The binder, a nanobody, covers a mostly helical surface of a bacterial acetyltransferase, where charged side chains lie among aromatic and aliphatic ones beside a glycine-containing loop.

Target sequence: MDWQYENGRIYSTDENGELMCEATFIRKENGEMDIDHTYVNPVLRGQGVAAQMMEVVAEYFRKEQLKTTATCSYANIWLKRHEKLYPDILSEDTSDQAVACKIDGKH

Starting nanobody sequence: QLQLVESGGGLVQAGGSMRLSCAASGSKFSHTSGWHRQAPGKQRELVAAISSRSTAYDDSVKGRFTISRDNTKNTVYLQMNSLKVEDTAVYYCARIGGSTLEWDYWGQGTQVTVSS

In silico complex, binder last:
Amino acid sequence: MDWQYENGRIYSTDENGELMCEATFIRKENGEMDIDHTYVNPVLRGQGVAAQMMEVVAEYFRKEQLKTTATCSYANIWLKRHEKLYPDILSEDTSDQAVACKIDGKH
Amino acid sequence: QLQLVESGGGLVQAGGSMRLSCAASGSKFSHTSGWHRQAPGKQRELVAAISSRSTAYDDSVKGRFTISRDNTKNTVYLQMNSLKVEDTAVYYCARIGGSTLEWDYWGQGTQVTVSS
Repeated sequence: MDWQYENGRIYSTDENGELMCEATFIRKENGEMDIDHTYVNPVLRGQGVAAQMMEVVAEYFRKEQLKTTATCSYANIWLKRHEKLYPDILSEDTSDQAVACKIDGKH
Repeated sequence: QLQLVESGGGLVQAGGSMRLSCAASGSKFSHTSGWHRQAPGKQRELVAAISSRSTAYDDSVKGRFTISRDNTKNTVYLQMNSLKVEDTAVYYCARIGGSTLEWDYWGQGTQVTVSS
């Protein structure tokens, strides 16, 4: 997939410009990030695109030396499962956890 | 539909080296993959994991084992150096489920025996 990087957003589109997947993140007052939304187009459901997108996001945060929380539930679980692989991008601030989001076909 | 097949196991003398391979068919190794091992009478334990370019290792193998992935061959490797008798186990290749984020896919295992 071809990844596009914008302020607060990492995403991919198909050849017609339709959004295929997207992760958004905001900068918190402490300077760290929070991943607040993930989206996978329903046509890609069952292909593991959400997990692939999280790898791209994690590598980006590592390269930029950013730490993050996730209020998106999928991203939150992903970060927990990958804490040994990506300890360097994990925020120690636990106060902003626990806002559920679902991977679905809406933007 | 994803099938994982390990190879490369066998008998090796302590201090020796061995490389395990795990070939995937039916789907790609595009997610977090790992090697687990189970010694007789012990619980299965994660030995090494790889996600994109990031790797993690159990403390007992750190510095001796290296996990790598070749996406063009759809294959994950475990290079094992400075082998010890304690490394004797059945080694399993595994991959997470993209939706569940659990170890959902497993190979059949390959025996590694380290003799003194």

The structures, and whether each change raises or lowers binding, are computational predictions that no measurement has confirmed. Residues are numbered sequentially along each chain, not by an antibody scheme. Each step is made on the running best and compared with it.

## Step 1: Two serines

The binder's Ser51, in CDR2, hydrogen-bonds to target Glu55, while Ser99, in CDR3, grazes target Tyr74. What do Ser51→Asn and Ser99→Asp do?

The variant is predicted to bind more tightly and becomes the running best. Asn51 rests against target Glu55 and Leu85 and hydrogen-bonds to Tyr86, although binder Ser54 loses its contacts with Tyr86 and the Leu85 backbone. Asp99 only skims the target, so the longer reach of Asn51 seems the likelier cause, but neither change is tested alone.

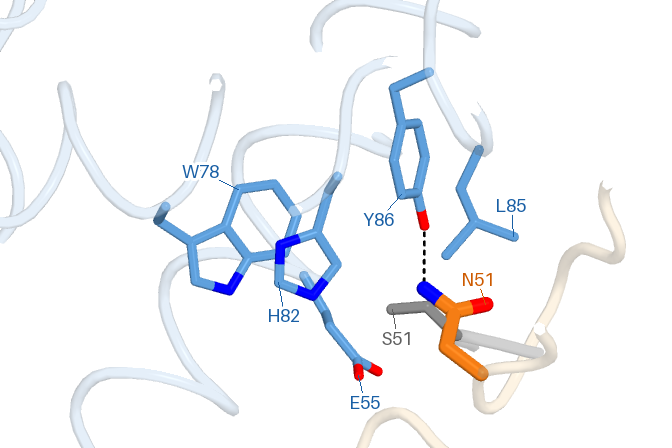
Ser51→Asn, with the old side chain gray, the new one orange, and target Glu55, Trp78, His82, Leu85 and Tyr86 blue. Throughout, dashed lines are the polar contacts of just the one model drawn; a bond that most other predictions lack is treated as absent in the text.

## Step 2: Acids in CDR3

Binder Glu102 forms a salt bridge with target Arg81, and binder Asp104 has no lasting contact. How do Glu102→Ala and Asp104→Glu fare?

Predicted binding is about the same, and neither change is kept. Ala102 barely reaches Arg81, while binder His31 gains contact with target Gly48. The salt bridge may be worth little, as is common for ion pairs exposed to water.

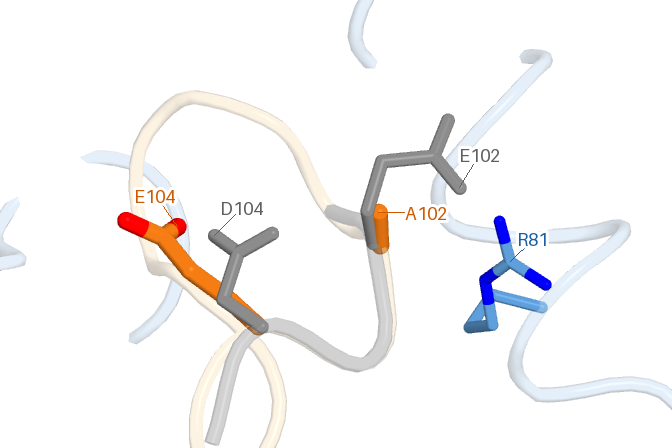
Glu102→Ala and Asp104→Glu, shown with target Arg81.

## Step 3: Neighbors in CDR2

In the running best, Ser52 hydrogen-bonds to target Glu55 and Arg53 lies against target Glu59. What follows from Ser52→Phe and Arg53→Pro?

The computed binding hardly moves, so the running best stands. Phe52 has no steady partner, and Pro53 only brushes Glu59. Some packing is lost elsewhere, but binder His31 and Asn51 both gain hydrogen bonds to Glu55, which may compensate.

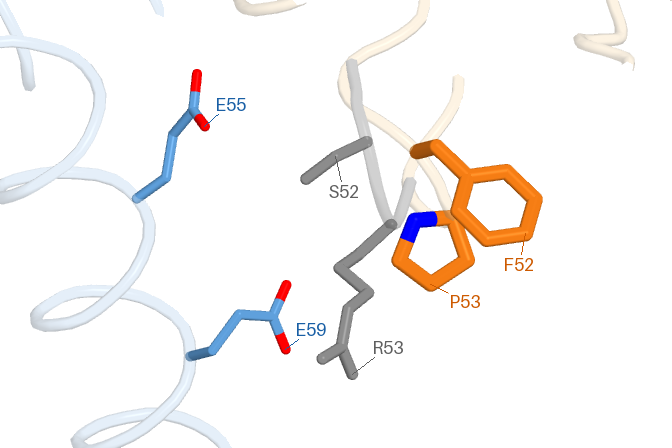
Ser52→Phe and Arg53→Pro, shown with target Glu55 and Glu59.

## Step 4: Positions 32 and 96

Binder Thr32, in CDR1, packs against and hydrogen-bonds to target His82, while binder Ile96 lightly touches target Arg81 and His82. What happens with Thr32→Ser and Ile96→Ala?

This pair is predicted to bind far more weakly and is dropped. No reliable bound structure emerges, so new contacts cannot be read. Trimming both side chains may leave a gap around His82.

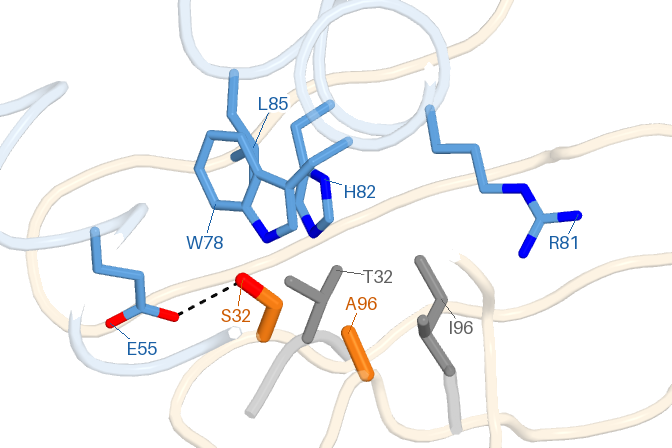
Thr32→Ser and Ile96→Ala, with target Glu55, Trp78, Arg81, His82 and Leu85.

## Step 5: Two glutamines

Binder Ser54 hydrogen-bonds to target Arg62 and rests on Leu85, and binder Asp58 forms a salt bridge with target Lys84. What is the effect of Ser54→Gln and Asp58→Gln?

The design is predicted to bind more weakly and is set aside. Gln54 hydrogen-bonds to target Glu59 and Arg62 and packs against Tyr86 instead of Leu85, while Gln58 loses Lys84. Either the lost charge pair or the move off Leu85 could outweigh the new contacts.

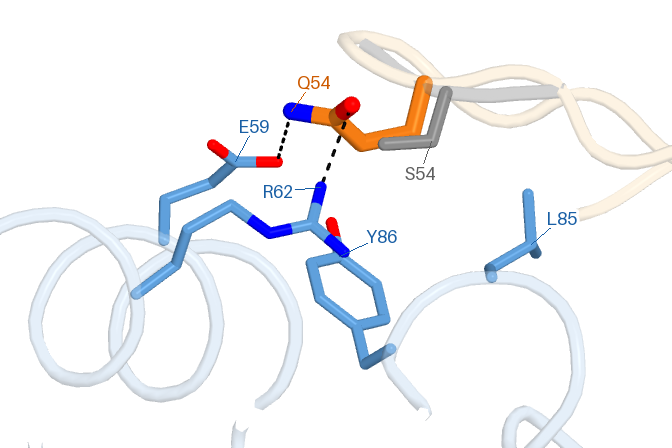
Ser54→Gln, with target Glu59, Arg62, Leu85 and Tyr86.

## Step 6: A ring at 51

The binder's Asn51 sits against target Glu55 and Leu85 and hydrogen-bonds to Tyr86. How does Asn51→Tyr compare?

With tyrosine, the nanobody is predicted to bind far more weakly, so Asn51 stays. The variant cannot be placed on the target with confidence. A site that accepts serine and asparagine probably lacks room for an aromatic ring.

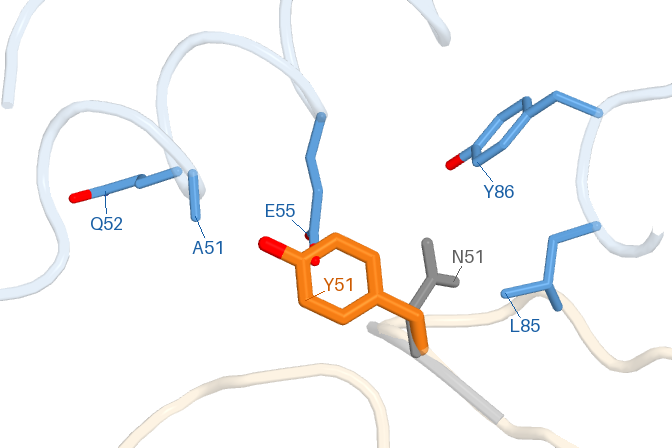
Asn51→Tyr laid onto the earlier design's pose, with target Ala51, Gln52, Glu55, Leu85 and Tyr86.

## Step 7: Positions 54 and 99

Binder Ser54 engages target Arg62 and Leu85, while binder Asp99 skims target Gly46, Gly48 and Tyr74. Where do Ser54→Gly and Asp99→Glu lead?

They give a design predicted to bind far more weakly, and both are discarded. Glu99 meets Gly46 and hydrogen-bonds to its backbone, but Gly54 loses Arg62 and scarcely touches Leu85. Removing the hydroxyl and loosening CDR2 could explain this, though Glu99 may contribute.

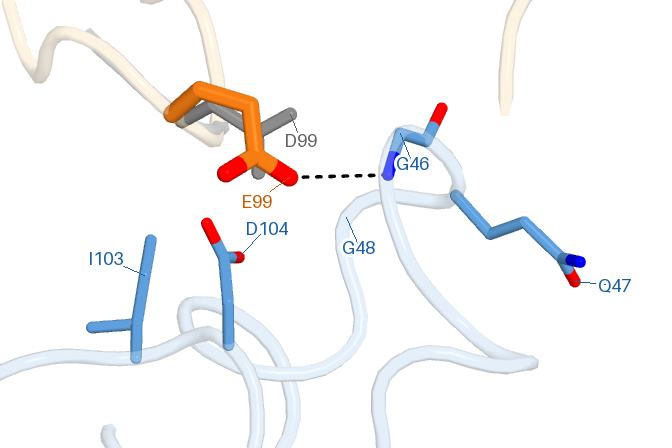
Asp99→Glu, with the target's Gly46, Gly48, Gln47, Ile103 and Asp104.

## Step 8: Positions 32 and 101

Binder Thr32 contacts target His82. Binder Leu101 nestles against target Tyr74, Ile77 and Trp78, and its backbone hydrogen-bonds to Arg81. What do Thr32→Asp and Leu101→Tyr bring?

The variant is predicted to bind far more weakly and is not kept. Its position on the target is uncertain. Burying a charge beside His82 could be costly, as could forcing a larger, more polar side chain onto the hydrophobic patch.

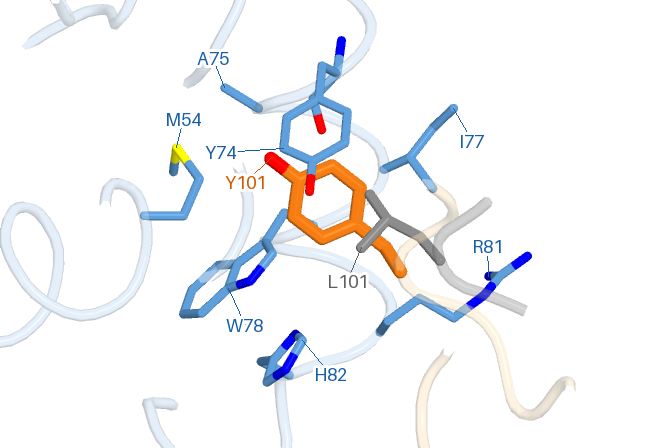
Leu101→Tyr laid onto the earlier design's pose, with target residues including Tyr74, Ile77, Trp78 and Arg81.

## Step 9: A ring at 58

Binder Asp58 pairs with the positive charge of target Lys84. What does Asp58→Tyr do alone?

It yields a nanobody predicted to bind far more weakly, so Asp58 remains. Tyr58 finds no steady contact, and binder Asn51 slips off target Leu85. The salt bridge appears valuable, although the milder loss in step 5, which also removes it, suggests that tyrosine carries an extra cost.

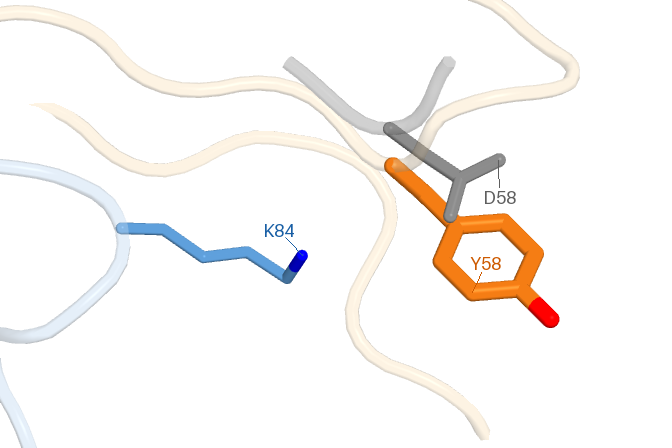
Asp58→Tyr, shown with target Lys84.

## Step 10: Positions 52 and 56

Binder Ser52 hydrogen-bonds to target Glu55, and binder Ala56 lies against target Lys84 and Leu85. How does the design respond to Ser52→Lys and Ala56→Ile?

It is predicted to bind far more weakly, and the changes are dropped. There is no dependable model of the complex. Since position 52 takes a bulky residue in step 3, crowding by the branched Ile56 is the likelier explanation, though unproven.

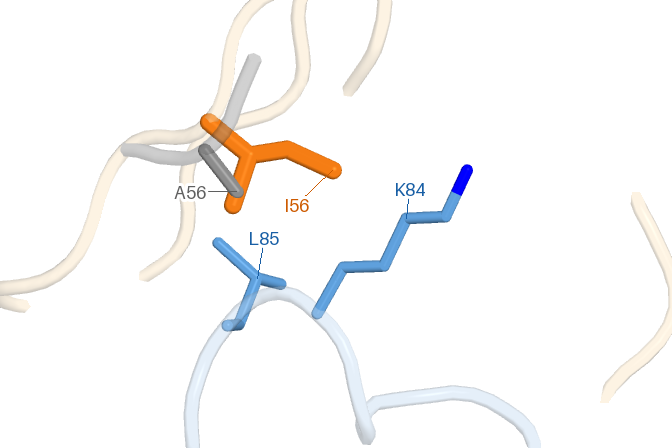
Ala56→Ile, shown with target Lys84 and Leu85.

## Step 11: Histidine at 54

The binder's Ser54 bonds to target Arg62 while touching Leu85. What comes of Ser54→His?

The histidine variant is predicted to bind more weakly, and serine stays. Like glutamine, His54 hydrogen-bonds to target Glu59 and Arg62 and trades Leu85 for Tyr86. These new polar contacts may not repay the cost of shedding water and giving up serine's close fit.

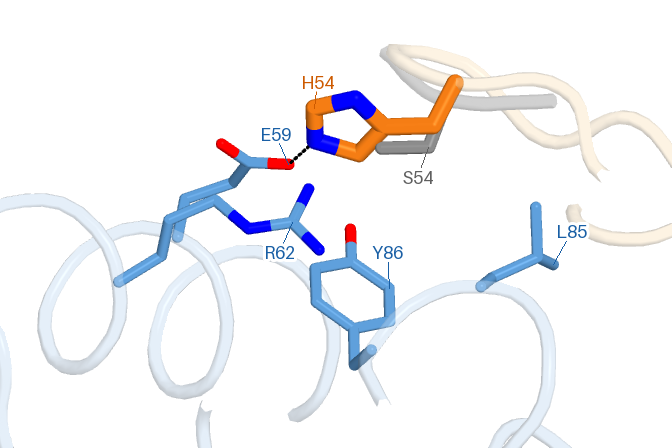
Ser54→His, with target Glu59, Arg62, Leu85 and Tyr86.

## Step 12: Positions 54 and 58

With binder Ser54 on target Arg62 and Leu85, and binder Asp58 paired with target Lys84, what do Ser54→Trp and Asp58→Gln do?

This design is predicted to bind far more weakly and is left behind. No trustworthy binding arrangement is found. Step 5 shares Gln58 and loses less, which points to the bulk of tryptophan as an added burden.

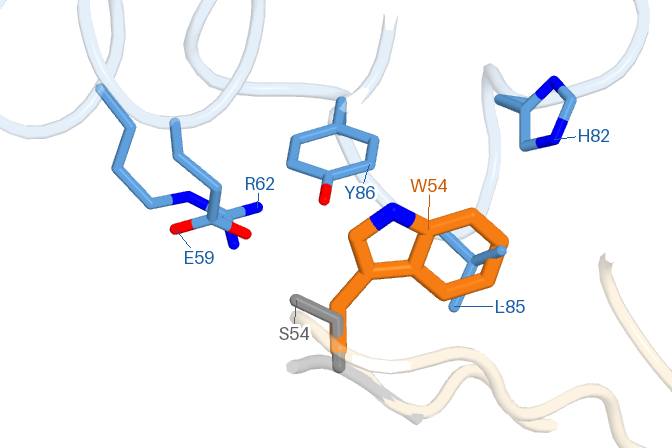
Ser54→Trp laid onto the earlier design's pose, with target Glu59, Arg62, His82, Leu85 and Tyr86.

## Step 13: Positions 52 and 99

Binder Ser52 bonds to target Glu55, and binder Asp99 brushes target Gly46, Gly48 and Tyr74. How do Ser52→Gly and Asp99→Ile turn out?

The result is predicted to bind more weakly, leaving the running best in place. Gly52 still bonds to Glu55, through its backbone, and Ile99 makes only glancing contact. Nearby CDR2 contacts rearrange, with both gains and losses. The contacts give no clear explanation, though a looser loop or an exposed hydrophobic group might be responsible.

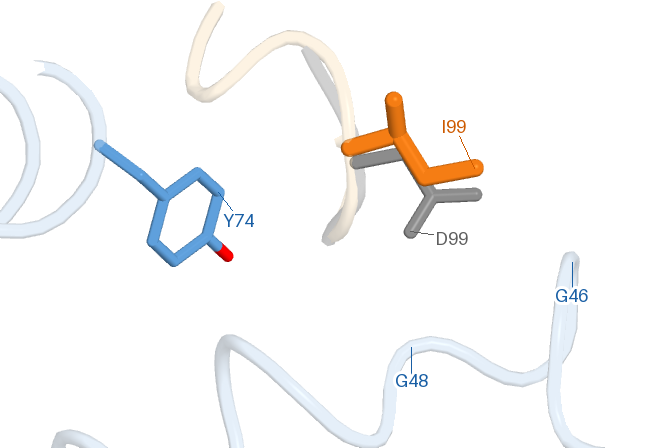
Asp99→Ile, with target Gly46, Gly48 and Tyr74.

## Step 14: An isomer at 96

Binder Ile96 only just reaches target Arg81 and His82. What does Ile96→Leu do?

With leucine, the design is predicted to bind more tightly, and it becomes the running best. Leu96 packs against Arg81. Moving the branch one carbon outward probably lets a side chain of the same size meet arginine's long aliphatic stem.

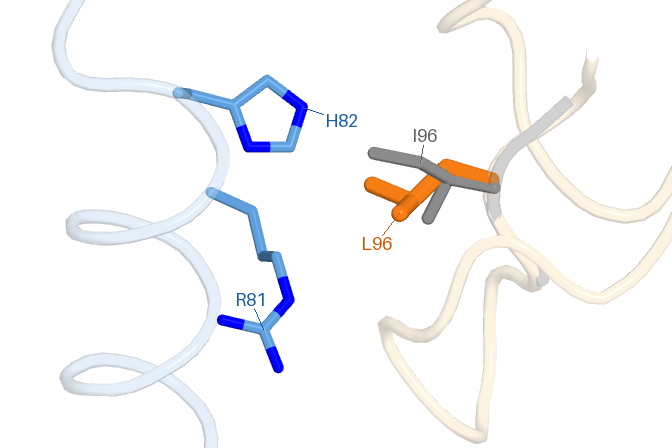
Ile96→Leu, shown with target Arg81 and His82.

## Step 15: Positions 52 and 98

Binder Ser52 hydrogen-bonds to target Glu55, and the backbone of binder Gly98 bonds to target Tyr74. What follows from Ser52→Arg and Gly98→Asp?

The pair is predicted to bind more tightly, and both changes join the running best. Asp98 keeps the backbone bond and packs against target Gly48 and Ala51, while Arg52 merely grazes Glu55. Binder His31 gains contacts with Gly48 and Ala51 too, binder Asn51 bonds to Glu55, and binder Thr32 loses its packing against target His82. Closer seating near Gly48 may explain the gain, but neither change is isolated.

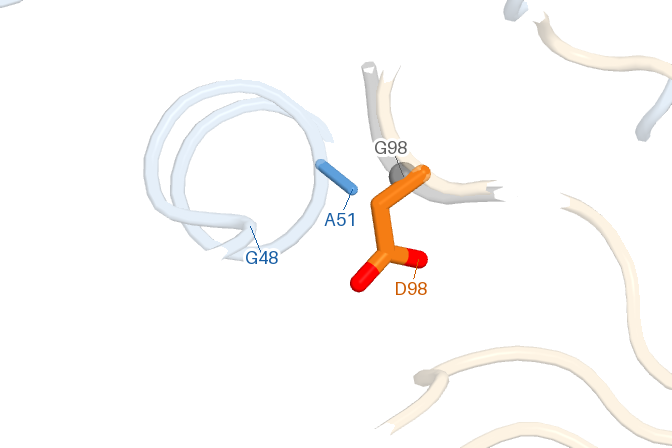
Gly98→Asp, shown with target Gly48 and Ala51.

## Step 16: Two aromatics

Binder Arg52 lightly touches target Glu55, and binder Leu101 sits on target Tyr74, Ile77 and Trp78. How do Arg52→Tyr and Leu101→Phe fare?

The variant is predicted to bind far more weakly and is discarded. Its bound geometry is unresolved. An aromatic at 52 is tolerated in step 3, whereas both designs with a ring at 101 suffer, so a poor fit of Phe101 is the more plausible cause.

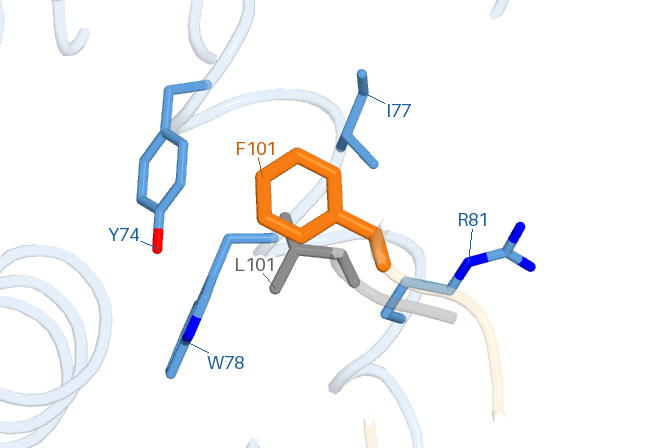
Leu101→Phe, with target Tyr74, Ile77, Trp78 and Arg81.

## Step 17: Threonine at 101

Binder Leu101 covers target Tyr74, Ile77 and Trp78, with a backbone bond to Arg81. What is the effect of Leu101→Thr?

The nanobody is predicted to bind far more weakly, so leucine stays. Thr101 keeps the same partners but, being smaller and polar, probably covers them less well. Despite some new contacts elsewhere, binder Asp98 loses target Ala51 and Tyr74, and binder Asn51 loses its bond to target Glu55.

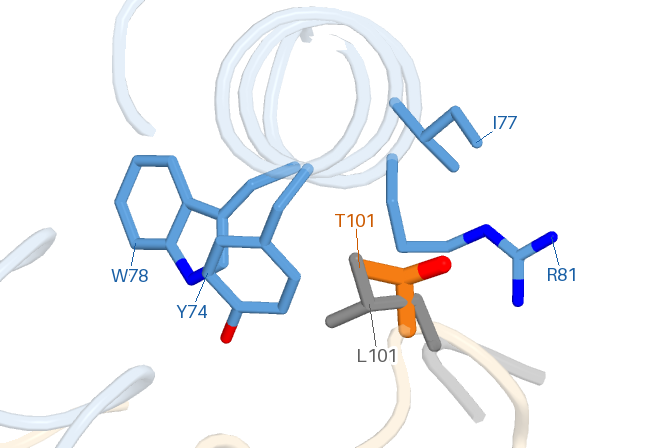
Leu101→Thr, with target Tyr74, Ile77, Trp78 and Arg81.

## The design and its target

The best design overall comes from step 15: QLQLVESGGGLVQAGGSMRLSCAASGSKFSHTSGWHRQAPGKQRELVAAINRRSTAYDDSVKGRFTISRDNTKNTVYLQMNSLKVEDTAVYYCARLGDDTLEWDYWGQGTQVTVSS

It carries Ser51→Asn, Ser52→Arg, Ile96→Leu, Gly98→Asp and Ser99→Asp. It is predicted to bind far more tightly than the start, with a confidently modelled interface.

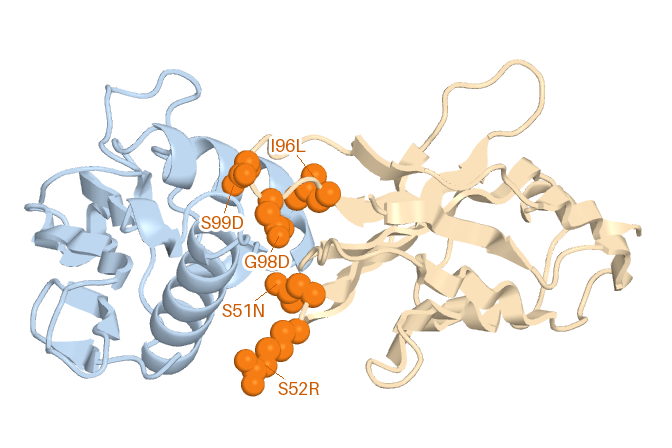
The final complex, with the target pale blue, the binder pale orange, and side chains that differ from the start as orange spheres.

In CDR3, the predictions favor leucine at 101 on the target's Tyr74, Ile77 and Trp78, and leucine at 96 against its Arg81. Aspartates at binder positions 98 and 99 suit the region near target Gly48, though each is supported only by paired changes. In CDR1, His31 and Thr32 supply hydrogen bonds to the target's Gly48 backbone and His82.

In CDR2, the predictions favor compact side chains around target Leu85 and Tyr86: asparagine at 51, serine at 54 and probably alanine at 56, with aspartate at 58 for target Lys84. Binder positions 52, 53 and 102 appear more forgiving. The predictions argue against rings at 51, 54, 58 and probably 101, against a small polar residue at 101, and against trimming 32 and 96 together.